The target is RelE, the toxin of an addiction module from the Parcubacteria group. The site is a mostly helical face, where a hydrophobic patch lies among many positively charged side chains. The binder is a nanobody, numbered sequentially along its chain rather than by an antibody scheme.

Target sequence: MRKIFPTGTFCRDVKRIVRRKRDISALYEIIEYLRIGKDIRLTSRPHKLQGKYEGCWECHIESDWILVWEYEDGGIVLARTGSHADLFE

Starting nanobody: QVKLEESGGGLVQAGRSLRLSCAASEHISSFLLMGWFRQAPGKERESVAVIVIDDGGTSYADSVKGRFTISRDNAKKTLYLQMNSLKPEDTAVYYCAAADETNFRLSSWGQGTQVTVSS

The predicted pose of the binder on its target:
């Protein structure tokens, strides 16, 4: 079981997702899978990022909804969540 | 550790209303968000309604939009769910939960409160 470290930016991203009326339970479910080490390759197709978020991983929560995280000594840093436009543009 | 206690469930006829309460052991103003979740027998737990504590922004599952209203009373340390126009498919155990900014973990799920809607 890993520790989870949300960033301040991630918390602001979550507030934006709620304001846009998205179902936050899908995000909680994926984060819980990451915490306990459950394999998400078949459901969320995680992959490594390059460029701005090099060293981070990305997976898809739903259509046009991405979670970005980084593995760190003893845990996982939650970096960003939101649409591709929110995170990359 | 914050303790959350749900109440207000019961057996009601379809079309009627219930109001659920969630009493918190600590001030809720320190949370990022709180919400109501439900789980019917043999189904996975699903989000029903969420509120962002600092600005009051809300989100609802499509199946309850227009029928359910989430609210809170910071002075009473209480989260509410007003459930109107209840349908048999709303039958479930209802849980409240809270997440903070430190670890984004939902509070311990309590026993919940049973809502049963008969046709």
């Amino acid at each position: 079981m890993r520790k989870i470290f949300p960033t301040g930016t991630f918390c602001r991203d979550v507030k934006r997702i709620v304001r846009r009326k998205r179902d936050i339970s899908a995000l909680y479910e994926i984060i819980e899978y990451l915490r306990i080490g459950k394999d998400i390759r078949l459901t969320s197709r995680p992959h490594k990022l390059q460029g701005k978020y090099e060293g981070c991983w990305e997976c898809h929560i739903e259509s046009d909804w991405i979670l970005v995280w980084e593995y760190e000594d003893g845990g996982i840093v939650l970096a960003r969540t939101g649409s591709h436009a929110d995170l990359f543009e | 550790q914050v303790k959350l206690e749900e109440s207000g469930g019961g057996l009601v006829q379809a079309g009627r209303s219930l109001r659920l309460s969630c009493a918190a052991s600590e001030h809720i103003s320190s949370f990022l968000l709180m919400g109501w979740f439900r789980q019917a027998p043999g189904k996975e737990r699903e989000s029903v309604a969420v509120i962002v504590i600092d600005d009051g922004g809300t989100s609802y599952a499509d199946s309850v939009k227009g029928r359910f209203t989430i609210s809170r009373d910071n002075a009473k340390k209480t989260l509410y769910l007003q459930m109107n126009s209840l349908k048999p498919e709303d039958t479930a155990v209802y849980y409240c939960a809270a997440a903070d900014e430190t670890n984004f973990r939902l509070s311990s799920w309590g026993q919940g409160t049973q809502v049963t809607v008969s046709s």

Every structure and every effect on binding described here is computed, not measured. Each variant is compared with the parent, the best design so far, and all swaps are in the nanobody.

Problem. Leu33 in CDR1 rests against target Tyr28, and Thr102 in CDR3 grazes target Ile4 and Pro6. What do L33G and T102L do together?

Solution. The variant ranks far lower and cannot be placed reliably on the target. Glycine may leave a gap beside target Tyr28 and loosen the backbone, though either swap could be responsible.

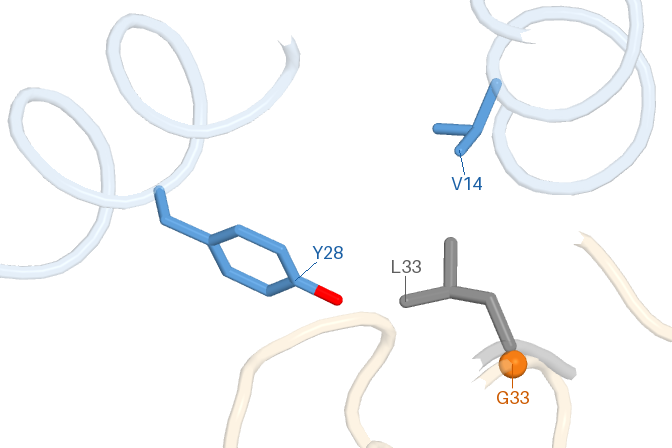
L33G is overlaid on the parent's pose near target Val14 and Tyr28, with the old side chain gray, the new residue orange and the target's residues blue. In every panel, a dashed line is a polar contact in that particular model; only those that persist from model to model count as bonds in the text.

Problem. Leu32 lies against target Cys11 and Lys15, and Val52 in CDR2 against target Lys15 and Val18. How do L32V and V52G fare?

Solution. Binding is predicted to be much weaker, and no dependable pose emerges. Both swaps shorten nonpolar side chains, which probably leaves this helix less well covered.

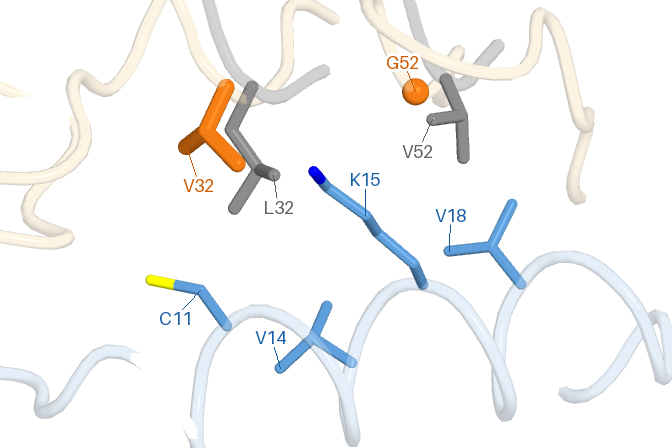
L32V and V52G are shown with target Cys11, Val14, Lys15 and Val18.

Problem. Asp55 forms a salt bridge with target Arg19, while Phe104 nestles among target Phe10, Val14, Leu27, Tyr28 and Ile31. What follows from D55S with F104I?

Solution. The pair is computed to be strongly unfavorable, leaving the binding geometry uncertain. Serine gives up the charge, and branched isoleucine may not fill the space of a flat ring. Their shares cannot be separated.

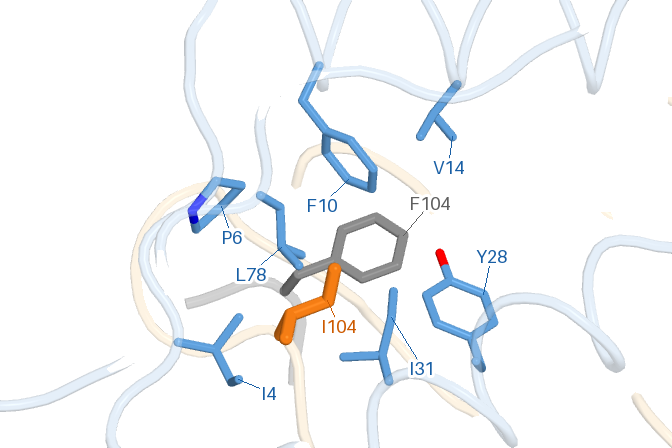
F104I appears amid target residues including Phe10, Val14, Tyr28 and Ile31.

Problem. Asn103 brushes target Ile4, Pro6 and Arg35, next to Phe104 in the hydrophobic patch. What about N103S with F104S?

Solution. This variant ranks lower, with no trustworthy placement. A small polar serine is plausibly a poor substitute for the ring, although the swap at 103 may contribute.

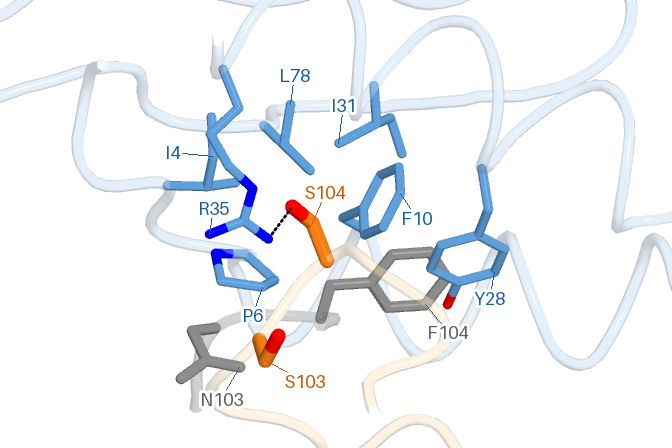
N103S and F104S are drawn with target residues including Pro6, Phe10, Ile31 and Arg35.

Problem. Leu32 touches target Cys11 and Lys15, and Asp54 pairs with that lysine's charge. Where do L32M and D54W leave the design?

Solution. It ranks far below the parent, and its pose is unresolved. Tryptophan cannot keep the salt bridge, and flexible methionine may fit less snugly than leucine.

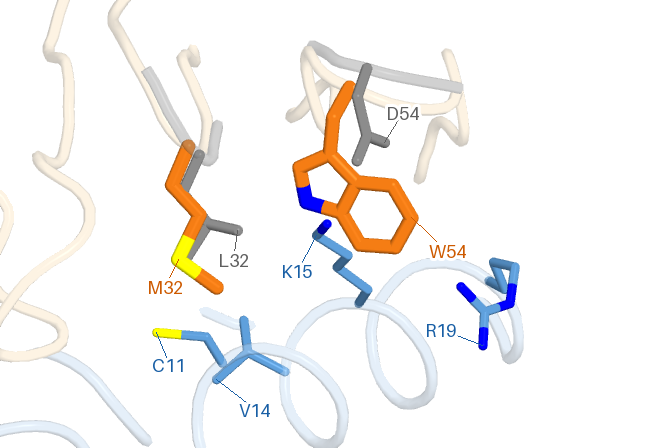
L32M and D54W are laid onto the parent's pose beside target Cys11, Val14, Lys15 and Arg19.

Problem. Ser59 in CDR2 sits against target Val18 and Lys21. What does S59P do?

Solution. The swap is expected to hurt. There is no reliable complex to inspect, but proline removes a hydroxyl and a backbone hydrogen-bond donor, and its ring may distort this stretch.

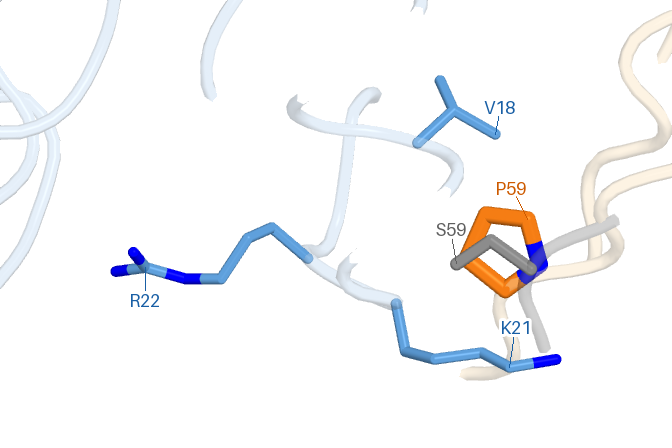
S59P is shown near target Val18, Lys21 and Arg22.

Problem. Asn103 makes only glancing contact with target Ile4, Pro6 and Arg35. How does N103M compare?

Solution. Predicted binding weakens, and the placement becomes uncertain. Such light contacts do not explain the loss; perhaps asparagine helps shape CDR3.

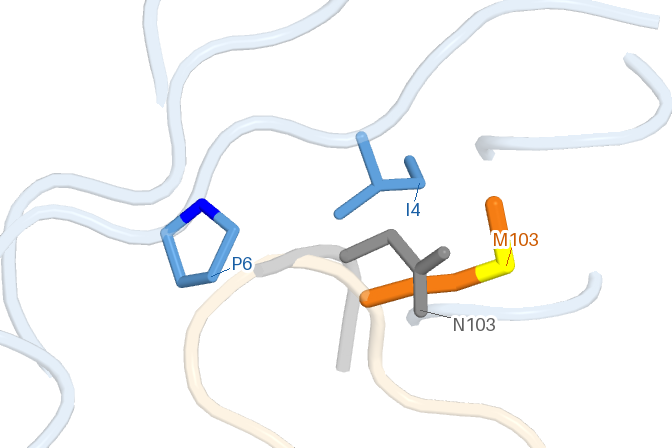
N103M appears beside target Ile4 and Pro6.

Problem. Thr102 lies just within reach of target Ile4 and Pro6. What is the effect of T102I?

Solution. The variant ranks about the same, so the starting design remains the parent. Isoleucine skims the same residues, while Phe104 gains contact with target Leu78 and Val50 loses target Val18. Position 102 seems too peripheral for this similarly branched side chain to matter.

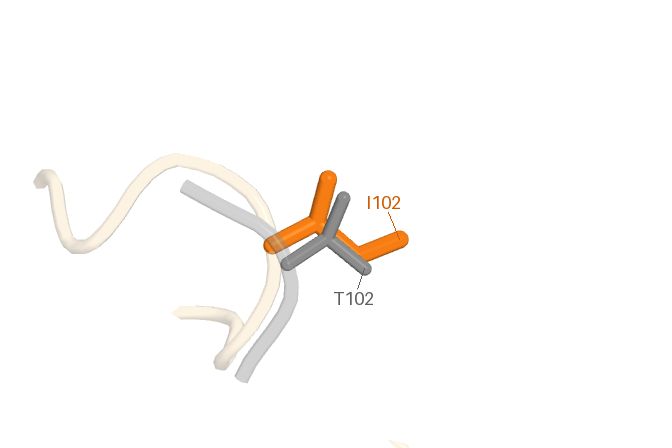
T102I is shown with no target residue near enough to draw.

Problem. In CDR3, Glu101 leans on target Cys11 and Leu106 on target Tyr28. What happens with E101A and L106Y?

Solution. The variant is predicted to bind much more tightly and becomes the parent. Ala101 only grazes target Pro6 and Cys11. Tyr106 keeps the contact with target Tyr28, from which the binder's Ala99 eases away. An aromatic ring may suit that tyrosine better, and alanine may avoid burying an unpaired charge, but neither swap is tested alone.

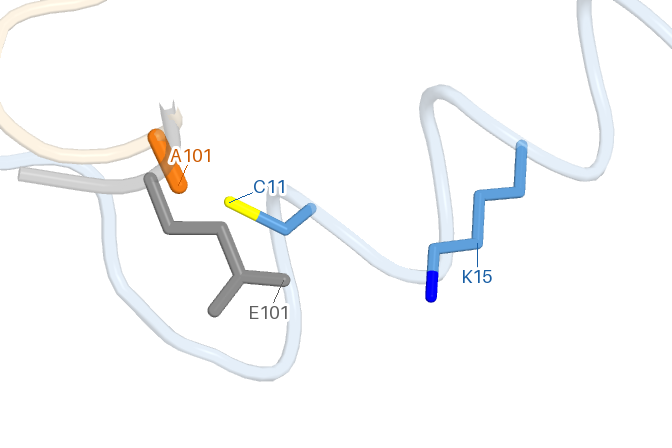
E101A is drawn with target Cys11 and Lys15.

Problem. Arg105 now forms a salt bridge with target Glu32 while lying against the like-charged target Arg35, and Tyr106 meets target Tyr28. How do R105L and Y106L fare?

Solution. They are computed to be strongly unfavorable. Leu106 still meets target Tyr28, but Leu105 contacts target Ile4, and the salt bridge is gone. So are the backbone hydrogen bonds from Asn103 and Phe104 to target Arg35, and the binder's Glu44 comes near target Glu29. Arginine may help position the loop, though removing the tyrosine could also cost.

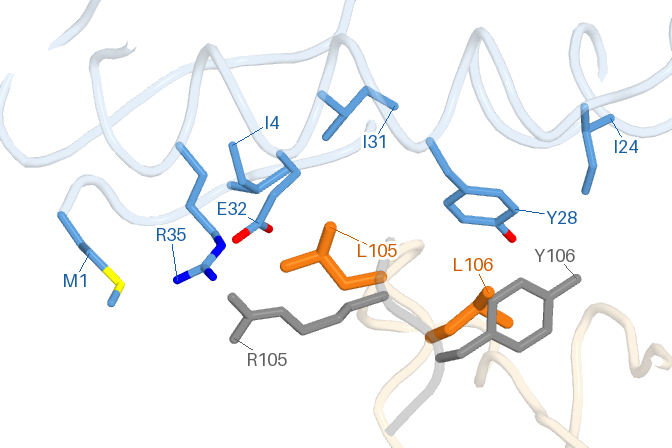
R105L and Y106L appear with target residues including Ile4, Tyr28, Glu32 and Arg35.

Problem. Asp55 in CDR2 pairs with target Arg19. What does D55E do?

Solution. It ranks lower. The longer Glu55 bridges both target Lys15 and Arg19. Meanwhile Phe104 gains target Pro6 and Cys11 but loses target Leu27 and its hydrogen bond to target Arg35. In this setting, the extra salt bridge may come at the price of a shifted CDR3.

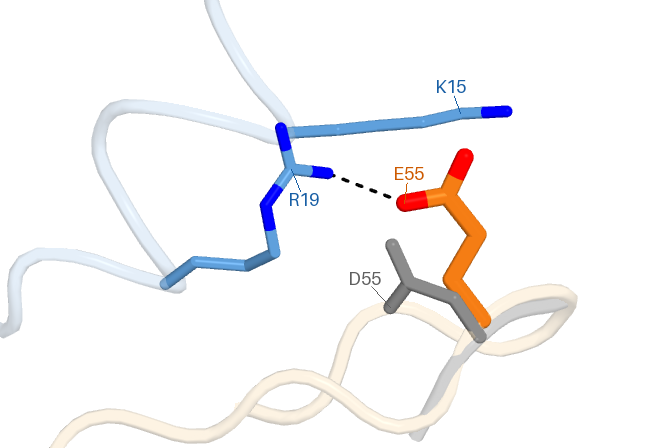
D55E is shown with target Lys15 and Arg19.

Problem. Phe104 occupies the hydrophobic patch, its backbone bonded to target Arg35, and Tyr106 lies on target Tyr28. What comes of F104T with Y106T?

Solution. Much weaker binding is predicted, without a credible pose. Two small threonines probably cannot cover the surface that the rings do.

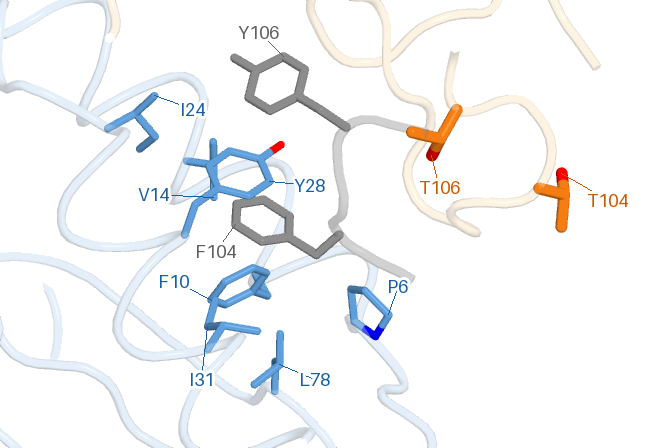
F104T and Y106T are overlaid on the parent's pose near target residues including Phe10, Val14, Tyr28 and Ile31.

Problem. Arg105 touches target Glu32 and Arg35, and Tyr106 touches target Tyr28. What about R105G with Y106G?

Solution. This pair is expected to hurt greatly. Gly106 makes a backbone hydrogen bond to target Glu32 and the binder's Phe37 reaches target Tyr28, but Gly105 hardly engages, and both backbone bonds to target Arg35 vanish. Lost side chains and a floppier loop likely outweigh the gains.

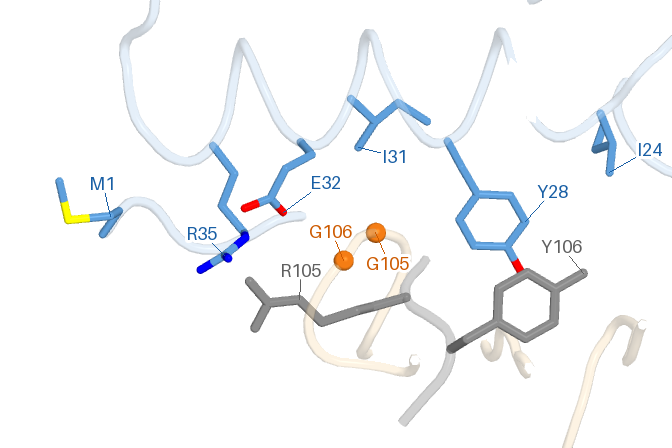
R105G and Y106G are drawn with target residues including Tyr28, Ile31, Glu32 and Arg35.

Problem. Thr58 makes a backbone hydrogen bond to target Lys21, and Phe104 sits in the patch around target Phe10. How do T58V and F104P compare with the parent?

Solution. The variant ranks far lower and has no well-defined placement. Valine could in principle keep a backbone bond, so suspicion falls on proline, which removes the aromatic ring and constrains the loop. The pair cannot prove this.

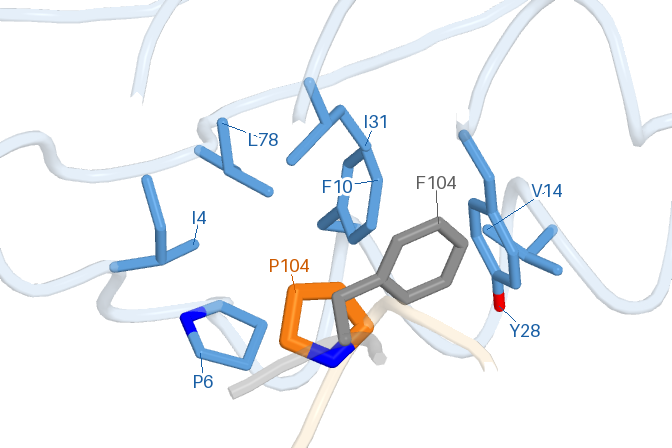
F104P appears among target residues including Phe10, Val14, Tyr28 and Ile31.

Problem. Asp55 pairs with target Arg19, and Gly57 scarcely reaches target Val18. What do D55E and G57S do together?

Solution. They are computed to be favorable, and both are carried forward. Glu55 keeps the salt bridge and lies along target Lys15 and Arg19, while Ser57 also settles against that arginine. Because D55E alone ranks below the same parent, serine makes the difference here, perhaps by steadying the arginine. Whether it would help beside Asp55 is untested.

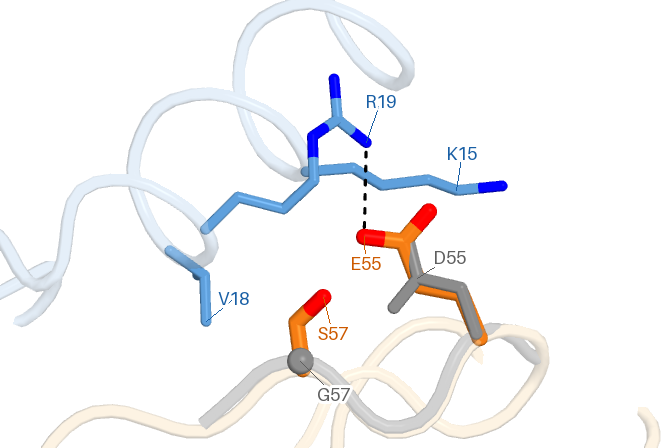
D55E and G57S are shown with target Lys15, Val18 and Arg19.

Problem. Ala99 in CDR3 has only faint contact with target Tyr28. What does A99L do?

Solution. The variant is predicted to bind more tightly and becomes the parent. Leu99 presses against target Tyr28, and Tyr106 gains a backbone hydrogen bond to that residue, although Leu33 loses contact with it. The larger nonpolar side chain probably fills space that alanine leaves open.

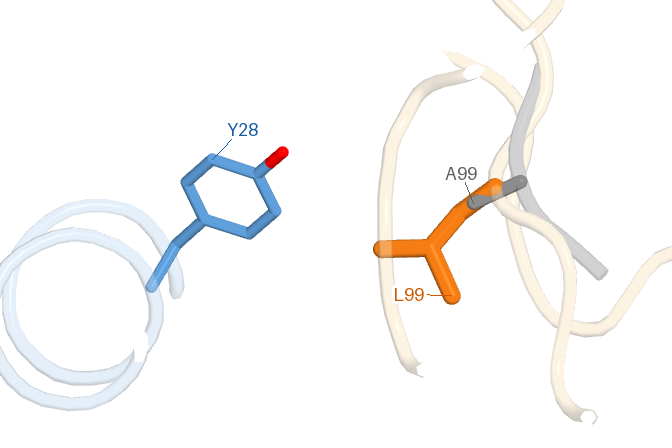
A99L is drawn beside target Tyr28.

Problem. Asp54 forms a salt bridge with target Lys15, and Ser57 rests on target Arg19. What follows from D54Y with S57A?

Solution. The design ranks far lower, and the parent stays. Tyr54 finds no stable partner, and Ala57 merely brushes target Val18. Glu55 loses its close fit against target Arg19, while the Leu99 contact and the Tyr106 hydrogen bond with target Tyr28 disappear. Losing a charge and a hydroxyl in CDR2 seems to unsettle CDR3 too.

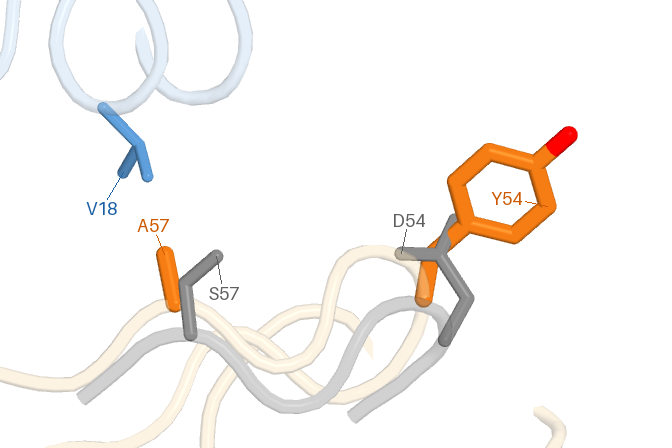
D54Y and S57A are shown with target Val18, the parent laid onto the variant's pose.

The best design overall carries D55E, G57S, A99L, E101A and L106Y. It ranks far higher than the start, and its interface is predicted with confidence.

Final nanobody: QVKLEESGGGLVQAGRSLRLSCAASEHISSFLLMGWFRQAPGKERESVAVIVIDEGSTSYADSVKGRFTISRDNAKKTLYLQMNSLKPEDTAVYYCAALDATNFRYSSWGQGTQVTVSS

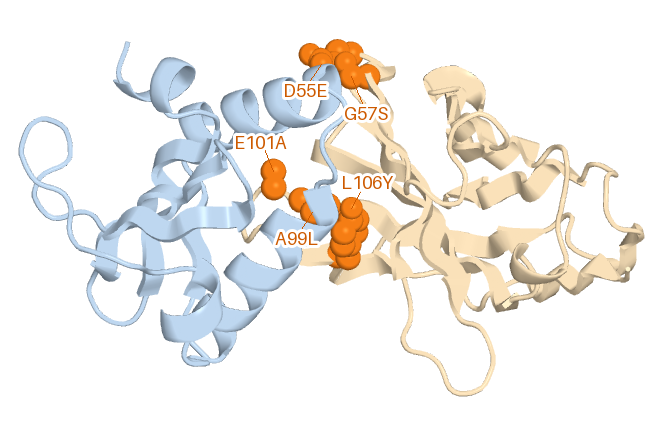
The final complex shows the target in pale blue and the binder in pale orange, with side chains that differ from the start as orange spheres.

The predictions favor a binder that covers the hydrophobic patch with CDR3 and meets the basic surface with CDR2. In CDR3, they favor Phe104 against target Phe10, Val14, Tyr28 and Ile31, and leucine at 99 beside target Tyr28. Aromatic Tyr106 and small Ala101 are favored as a pair. Arg105 supplies a positive charge for target Glu32, while the backbone of Asn103 and Phe104 bonds to target Arg35.

In CDR2, the favored arrangement offers acidic Asp54 to target Lys15, and Glu55 together with Ser57 to target Arg19. Nonpolar Val52, with Leu32 from CDR1, covers the same helix.

The predictions argue against proline at 59, methionine at 103, and Glu55 without Ser57. Every variant that replaces Phe104, Asp54 or Arg105, or cuts a contacting side chain down to glycine, also ranks lower, though that evidence comes entirely from paired swaps.